How can a small helical protein grip a surface that mixes exposed aromatic and aliphatic side chains with a run of acidic ones? It must cover the greasy patches without leaving buried charges unpaired. That is the problem posed by this site on the CUB domain of human enteropeptidase.

The target sequence is: CDGRFLLTGSSGSFQATHYPKPSETSVVCQWIIRVNQGLSIKLSFDDFNTYYTDILDIYEGVGSSKILRASIWETNPGTIRIFSNQVTATFLIESDESDYVGFNATYTAF

The starting 86-residue minibinder is: MSRPEFLNLYAEEMKIIGRKKRASFKKRLKKLKTKKEREKFIKEHKQEIRETIENLGEKVGAKELAKEFANIFMSNFEEFMAKKYQ

Backbone model:
């Protein structure tokens, strides 16, 4: 992952990029998910295999008013439901360990 | 300052320093022969990590964010080490 991404639509996916590549300069990746107003966002994880130094934070909302709802590493959190049409996700990458692949996430509006 | 802003500063600080500390830690840990020696070394390494995070917090005026992050990081480290070296 490298930079900031905007995801729109009623469903989609996002993932850590080719993992781990410490020589990549991206140290915090960010995704903003925006679905239609009035809907909520469900996050699911197919894979979640991160080093203890690599932390995925899931926020309800965007910008300065966003609220941290989960801070996740290593163990697949399963399904996370955010009762807002906007989610901010940030992934801190500090690891140089090649055995940790990152994560693959999908979202759906509900 | 927000948590994501602090994490960006932390990530930048640790780009090089973190790798060196982890590499040195792994080398030193492998050379220790008793469980007691390894436990002592792990405890000292945790203290170093906490100090690094909290020093950054002091430097950038984010003491409370640094304390929160340090607690999470230390908890993560303890869980990782328990699994790896049970």

All structures here are computed, and each effect on binding reflects a model's judgment of the interface rather than a measurement. Every step makes one or more swaps in the parent sequence, meaning the best binder so far.

## Step 1: Position 72

What does swapping isoleucine 72 to leucine do in helix 3? It is predicted to improve binding. The isoleucine only grazes target Ile55, whereas leucine rests against it, perhaps because branching farther from the backbone suits this hydrophobic spot. Binder Phe25 also gains contact with target Tyr52. Leu72 is carried forward.

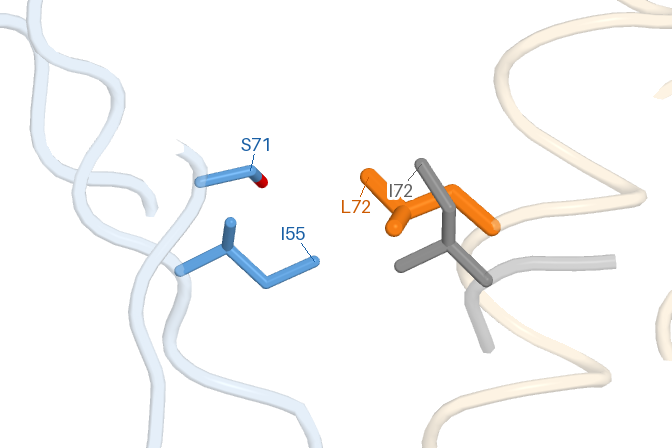
Isoleucine 72 to leucine is shown with the old side chain gray, the new one orange, and target Ile55 and Ser71 blue. The close-ups each come from a single predicted structure, whose polar contacts are dashed; some don't hold up in repeat predictions, and the text doesn't count them.

## Step 2: Positions 3, 22, 77 and 83

What follows from arginine 3 to lysine, arginine 22 to methionine, phenylalanine 77 to aspartate and lysine 83 to arginine? Predicted binding is greatly reduced, and the binder cannot be placed reliably. Methionine cannot reproduce the salt bridge from binder Arg22 to target Asp96, and aspartate puts a charge where a ring meets target Tyr52. Either could contribute.

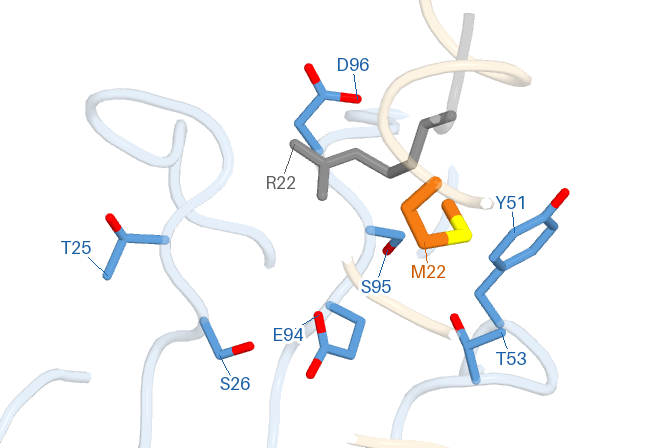
Arginine 22 to methionine appears near target Glu94, Ser95 and Asp96.

## Step 3: Positions 2, 11, 73 and 79

How about serine 2 to asparagine, alanine 11 to glycine, phenylalanine 73 to tyrosine and glutamate 79 to glycine? This variant ranks far lower, with no dependable pose. In the parent sequence, Ala11 lies against target Ser26 and Val27, and Glu79 against target Trp73. Glycines remove those side chains and may loosen both helices.

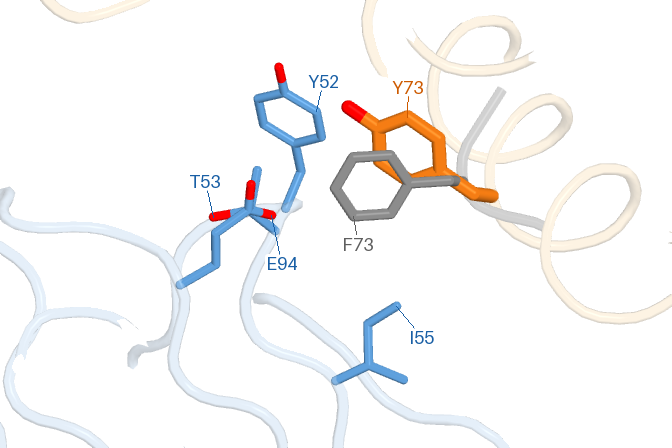
Phenylalanine 73 to tyrosine is overlaid on the parent's pose beside target Thr53 and Ile55.

## Step 4: Positions 8, 73, 79 and 83

What happens with asparagine 8 to glutamate, phenylalanine 73 to leucine, glutamate 79 to lysine and lysine 83 to tyrosine? Together they are expected to help greatly. Binder Glu8 keeps the contact with target Val28 and adds a salt bridge to target Arg4, which neutral asparagine cannot form. Binder Leu73 covers target Tyr52 and Thr53, where phenylalanine covers Thr53 and Ile55.

Binder Lys79 still leans on target Trp73, while position 83 gives up its salt bridge to target Glu74. The new charge pair and shifted packing are plausible causes, but no swap is isolated. All four join the parent sequence.

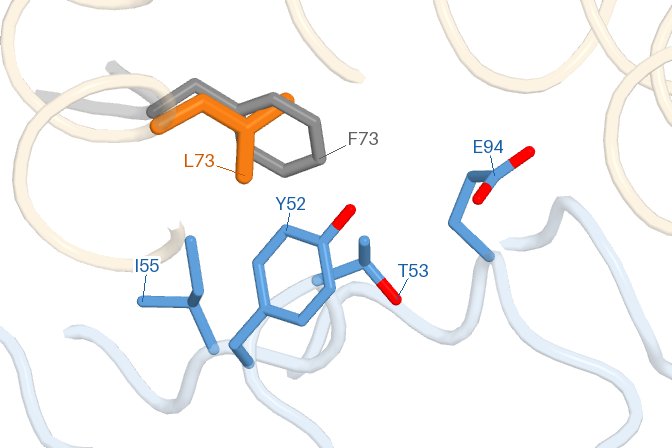
Phenylalanine 73 to leucine is drawn with target Tyr52, Thr53 and Ile55.

## Step 5: Positions 7, 22, 79 and 83

Where do leucine 7 to lysine, arginine 22 to glutamate, lysine 79 to alanine and tyrosine 83 to phenylalanine leave the design? It ranks far lower, and its placement is uncertain. Binder Arg22 pairs with target Glu94 and Asp96, which would probably repel a glutamate. Binder Lys7 would also bring charge near the target's nonpolar Val28 and Leu92.

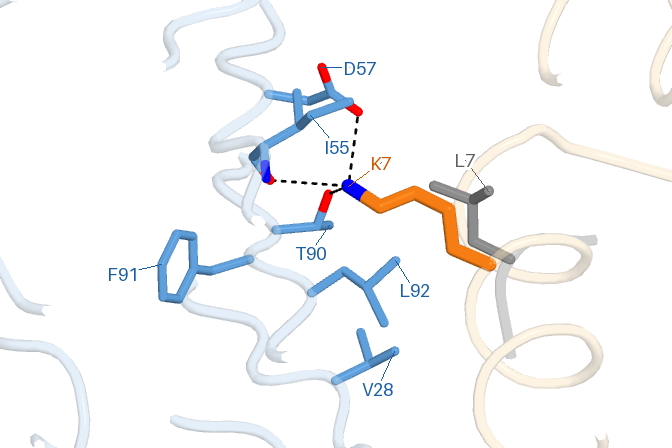
Leucine 7 to lysine appears with target Val28, Asp57 and Leu92.

## Step 6: Positions 25, 45, 69 and 83

What comes of phenylalanine 25 to leucine, histidine 45 to leucine, phenylalanine 69 to leucine and tyrosine 83 to arginine? The set is predicted to be very damaging. In helix 2, binder Leu45 cannot keep histidine's hydrogen bond to target Tyr52, and in helix 3 the smaller Leu69 loses contact with target Leu92. These losses may outweigh the salt bridge that binder Arg83 gains with target Glu74.

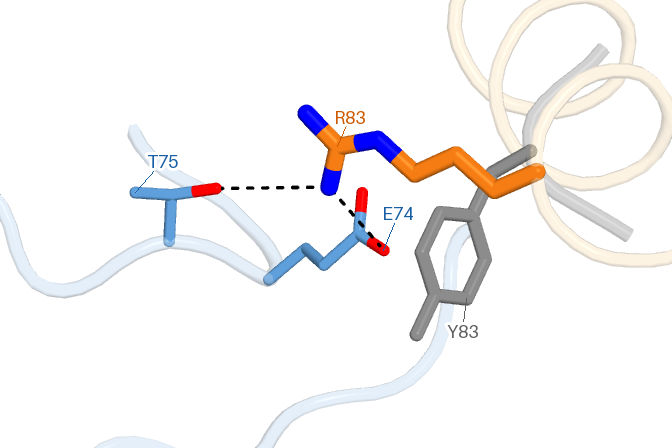
Tyrosine 83 to arginine is shown beside target Glu74 and Thr75.

## Step 7: Positions 10, 12, 76 and 80

How do tyrosine 10 to lysine, glutamate 12 to valine, asparagine 76 to methionine and phenylalanine 80 to leucine fare? They are expected to hurt badly, and no trustworthy complex emerges. In the parent sequence, Tyr10 covers target Leu92 and Glu94, while Phe80 nestles among target Tyr51, Tyr52 and Trp73. Losing these broad rings may matter, as may losing the hydrogen bonds of binder Asn76.

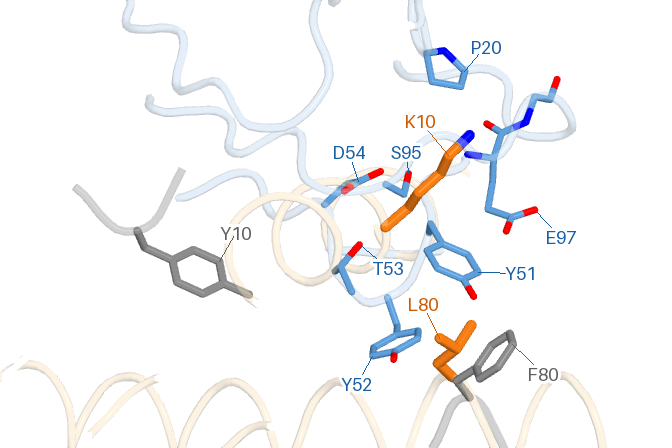
Tyrosine 10 to lysine and phenylalanine 80 to leucine are laid onto the parent's pose, with target Tyr51, Tyr52 and Ser95.

## Step 8: Position 77

What about phenylalanine 77 to proline alone? It is predicted to impair binding severely, leaving the pose unresolved. The swap removes a ring that rests on target Tyr52. Proline also lacks a backbone amide hydrogen and may distort helix 3.

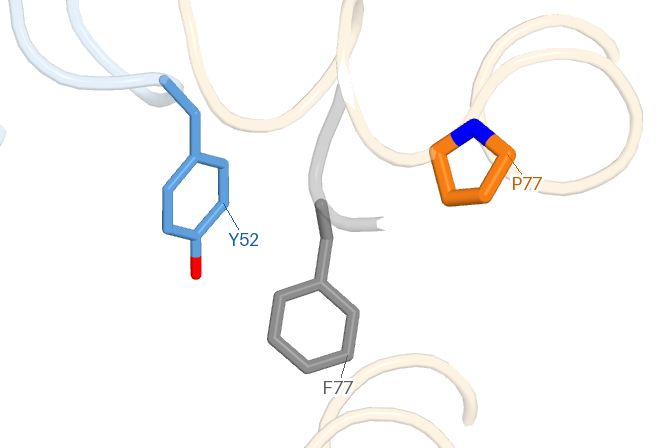
Phenylalanine 77 to proline is superimposed on the parent's pose next to target Tyr52.

## Step 9: Position 15

Does lysine 15 to arginine, in helix 1, make a difference? Predicted binding is sharply reduced. Arginine keeps the contact with target Ser26 and adds a hydrogen bond to its backbone, but binder Arg22 and Lys26 both lose their salt bridges to target Asp96. That rearrangement may cost more than is gained, even with binder Lys26 now reaching target Asp99.

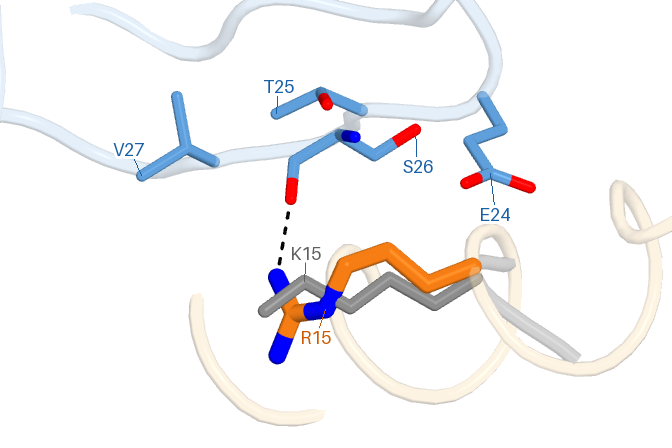
Lysine 15 to arginine is drawn near target Thr25, Ser26 and Val27.

## Step 10: Positions 4, 11, 22 and 77

What is the effect of proline 4 to tryptophan, alanine 11 to threonine, arginine 22 to phenylalanine and phenylalanine 77 to leucine? The design ranks far lower and finds no convincing position. The binder's compact Pro4 fits against target Tyr59, Lys66 and Thr90, where tryptophan may be too bulky. Phenylalanine at 22 also offers the target's acidic loop no countercharge.

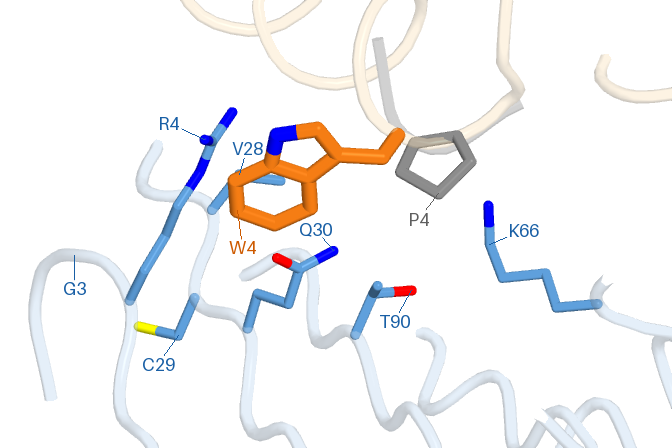
Proline 4 to tryptophan appears among target Gln30, Lys66 and Thr90.

## Step 11: Positions 4, 15, 73 and 83

How does the design respond to proline 4 to leucine, lysine 15 to arginine, leucine 73 to phenylalanine and tyrosine 83 to arginine? Predicted binding is much reduced. Binder Leu4 keeps target Thr90 but loses Tyr59 and Lys66. Binder Glu8 loses its salt bridge to target Arg4, and binder Arg22 its bonds to target Glu94. New pairings, including binder Arg83 with target Glu74, apparently do not compensate.

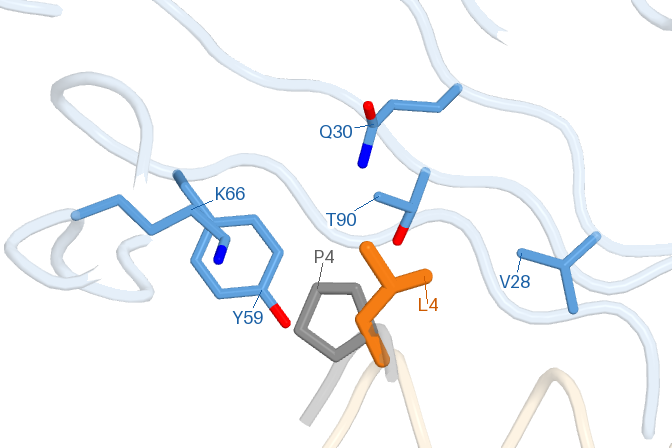
Proline 4 to leucine is shown with target Tyr59, Lys66 and Thr90.

## Step 12: Position 12

What does glutamate 12 to serine do in helix 1? It is expected to hurt considerably. Neither side chain makes a lasting target contact, so local contacts do not explain this. The effect may be indirect, since binder Arg22 loses its hydrogen bond and salt bridge to target Glu94 and its contact with Ser95.

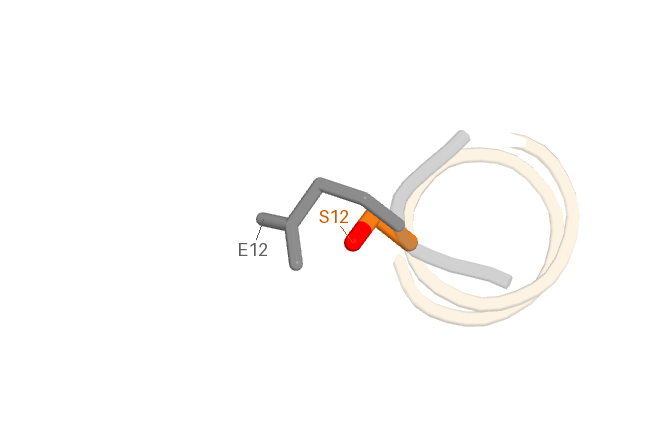
Glutamate 12 to serine is shown with no target residue near enough to draw.

## Step 13: Position 79

And lysine 79 to histidine, in helix 3? It ranks far lower. Histidine stays against target Trp73 and adds a hydrogen bond to target Glu74, so the local picture gives no reason. The cost may lie farther away, where binder Arg22 loses its salt bridge to target Glu94 and binder Lys26 its bridge to target Asp96.

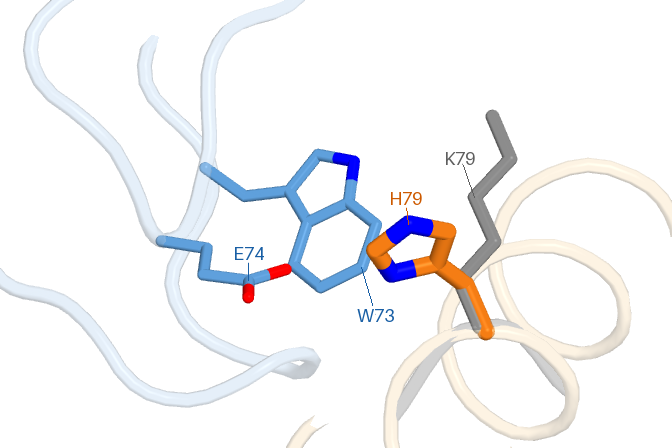
Lysine 79 to histidine appears beside target Trp73 and Glu74.

## Step 14: Positions 3, 10, 11 and 22

What if helix 1 takes arginine 3 to tyrosine, tyrosine 10 to lysine, alanine 11 to leucine and arginine 22 to tyrosine? The combination is predicted to be highly damaging, with no reliable binding mode. Binder Arg3 normally pairs with target Asp57 and hydrogen-bonds to target Ser71. Replacing both arginines probably leaves separate acidic patches short of partners.

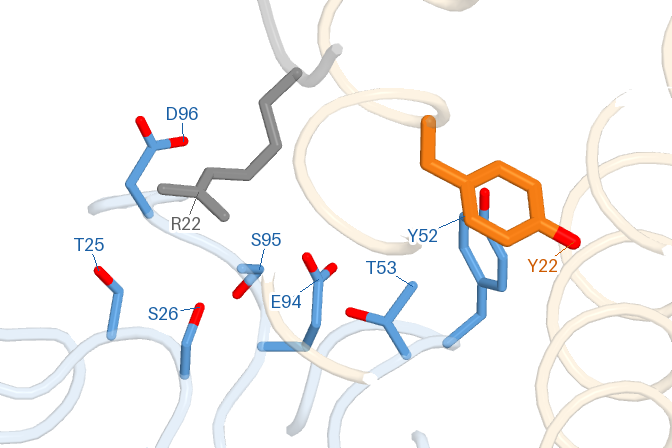
Arginine 22 to tyrosine is overlaid on the parent's pose near target Glu94 and Asp96.

## Step 15: Positions 15, 22, 76 and 77

How do lysine 15 to threonine, arginine 22 to lysine, asparagine 76 to methionine and phenylalanine 77 to serine compare? They are predicted to impair binding greatly, and the pose is unclear. Lysine keeps the charge at 22 but may not span target Glu94 and Asp96 as arginine's forked tip does. The helix 3 swaps also remove groups that engage target Tyr52, so the cause remains open.

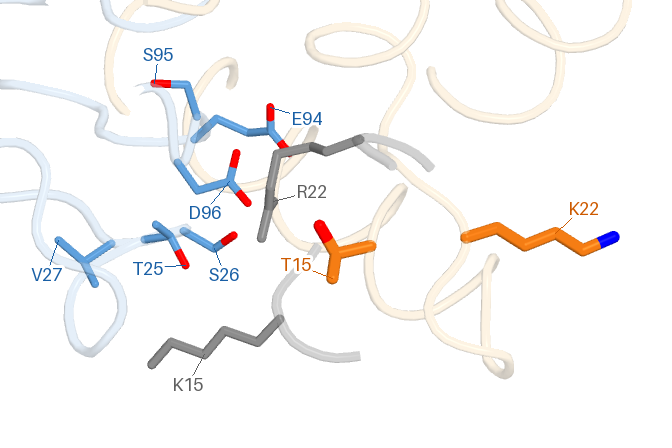
Arginine 22 to lysine and lysine 15 to threonine are laid onto the parent's pose by target Ser26, Glu94 and Asp96.

## Step 16: Positions 8, 15, 45 and 73

What results from glutamate 8 to glutamine, lysine 15 to arginine, histidine 45 to arginine and leucine 73 to phenylalanine? The variant ranks far lower and cannot be positioned with confidence. Glutamine lacks the charge to pair with target Arg4, and arginine at 45 may disturb the hydrogen bond to target Tyr52. Binder Arg15 is already unfavorable alone in step 9.

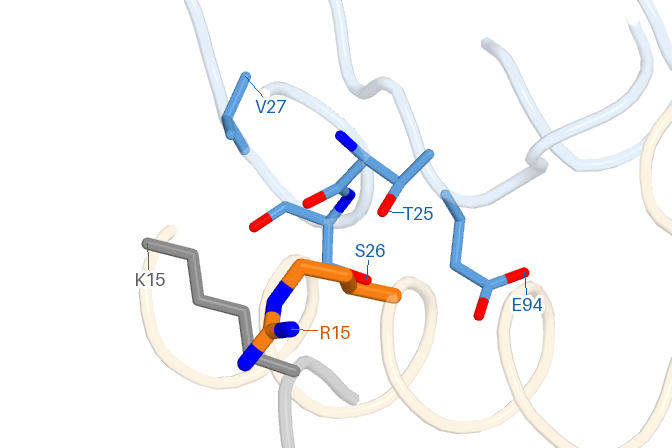
Lysine 15 to arginine is superimposed on the parent's pose near target Ser26 and Val27.

## Step 17: Position 76

How does asparagine 76 to phenylalanine fare in helix 3? Predicted binding is steeply reduced, without a credible pose. The asparagine lies against target Tyr52 and Trp73, hydrogen-bonding to the former's backbone and to the latter. Phenylalanine's side chain cannot make these bonds and may crowd the site.

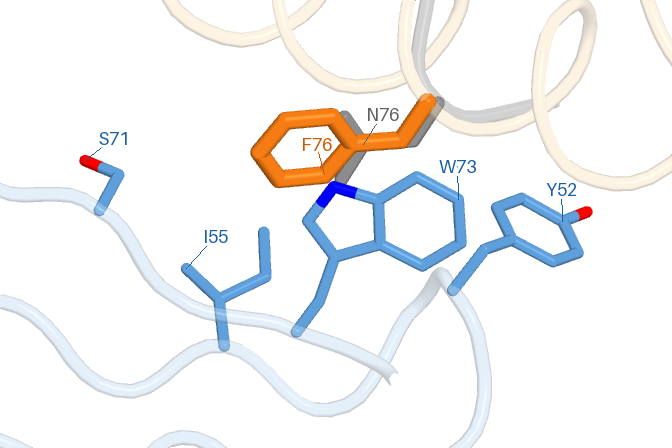
Asparagine 76 to phenylalanine is overlaid on the parent's pose with target Tyr52 and Trp73.

## The resulting design

The best design is that of step 4, which ranks far higher than the start and carries the new residues Glu8, Leu72, Leu73, Lys79 and Tyr83.

Its sequence is: MSRPEFLELYAEEMKIIGRKKRASFKKRLKKLKTKKEREKFIKEHKQEIRETIENLGEKVGAKELAKEFANLLMSNFEKFMAYKYQ

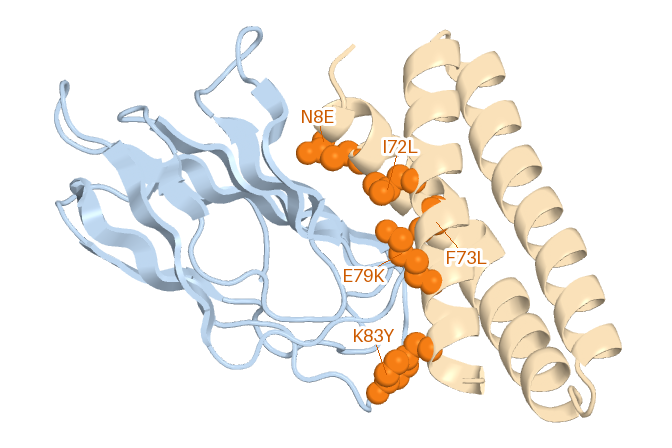
The whole complex shows the target in pale blue, the binder in pale orange, and side chains that differ from the start as orange spheres.

Along binder helix 1, the predictions favor complementary charges: Arg3 for target Asp57, Glu8 for target Arg4, and Arg22 and Lys26 for the target loop bearing Glu94, Asp96 and Glu97. The binder's compact Pro4 and Ala11 and aromatic Tyr10 supply the packing between them.

Along binder helix 3, they favor Phe69 against target Leu92, leucines at 72 and 73 over target Ile55, Thr53 and Tyr52, and phenylalanines at 77 and 80 against the target's aromatic cluster. That cluster also takes hydrogen bonds from binder Asn76 and from His45 in helix 2. Many of these preferences rest on modelled contacts and grouped swaps.

The predictions argue against proline at 77, a bulky nonpolar residue at 76, and combinations that replace Arg22. They also favor keeping binder Glu12, Lys15 and Lys79, where mild-looking swaps coincide with lost contacts at the target's acidic loop.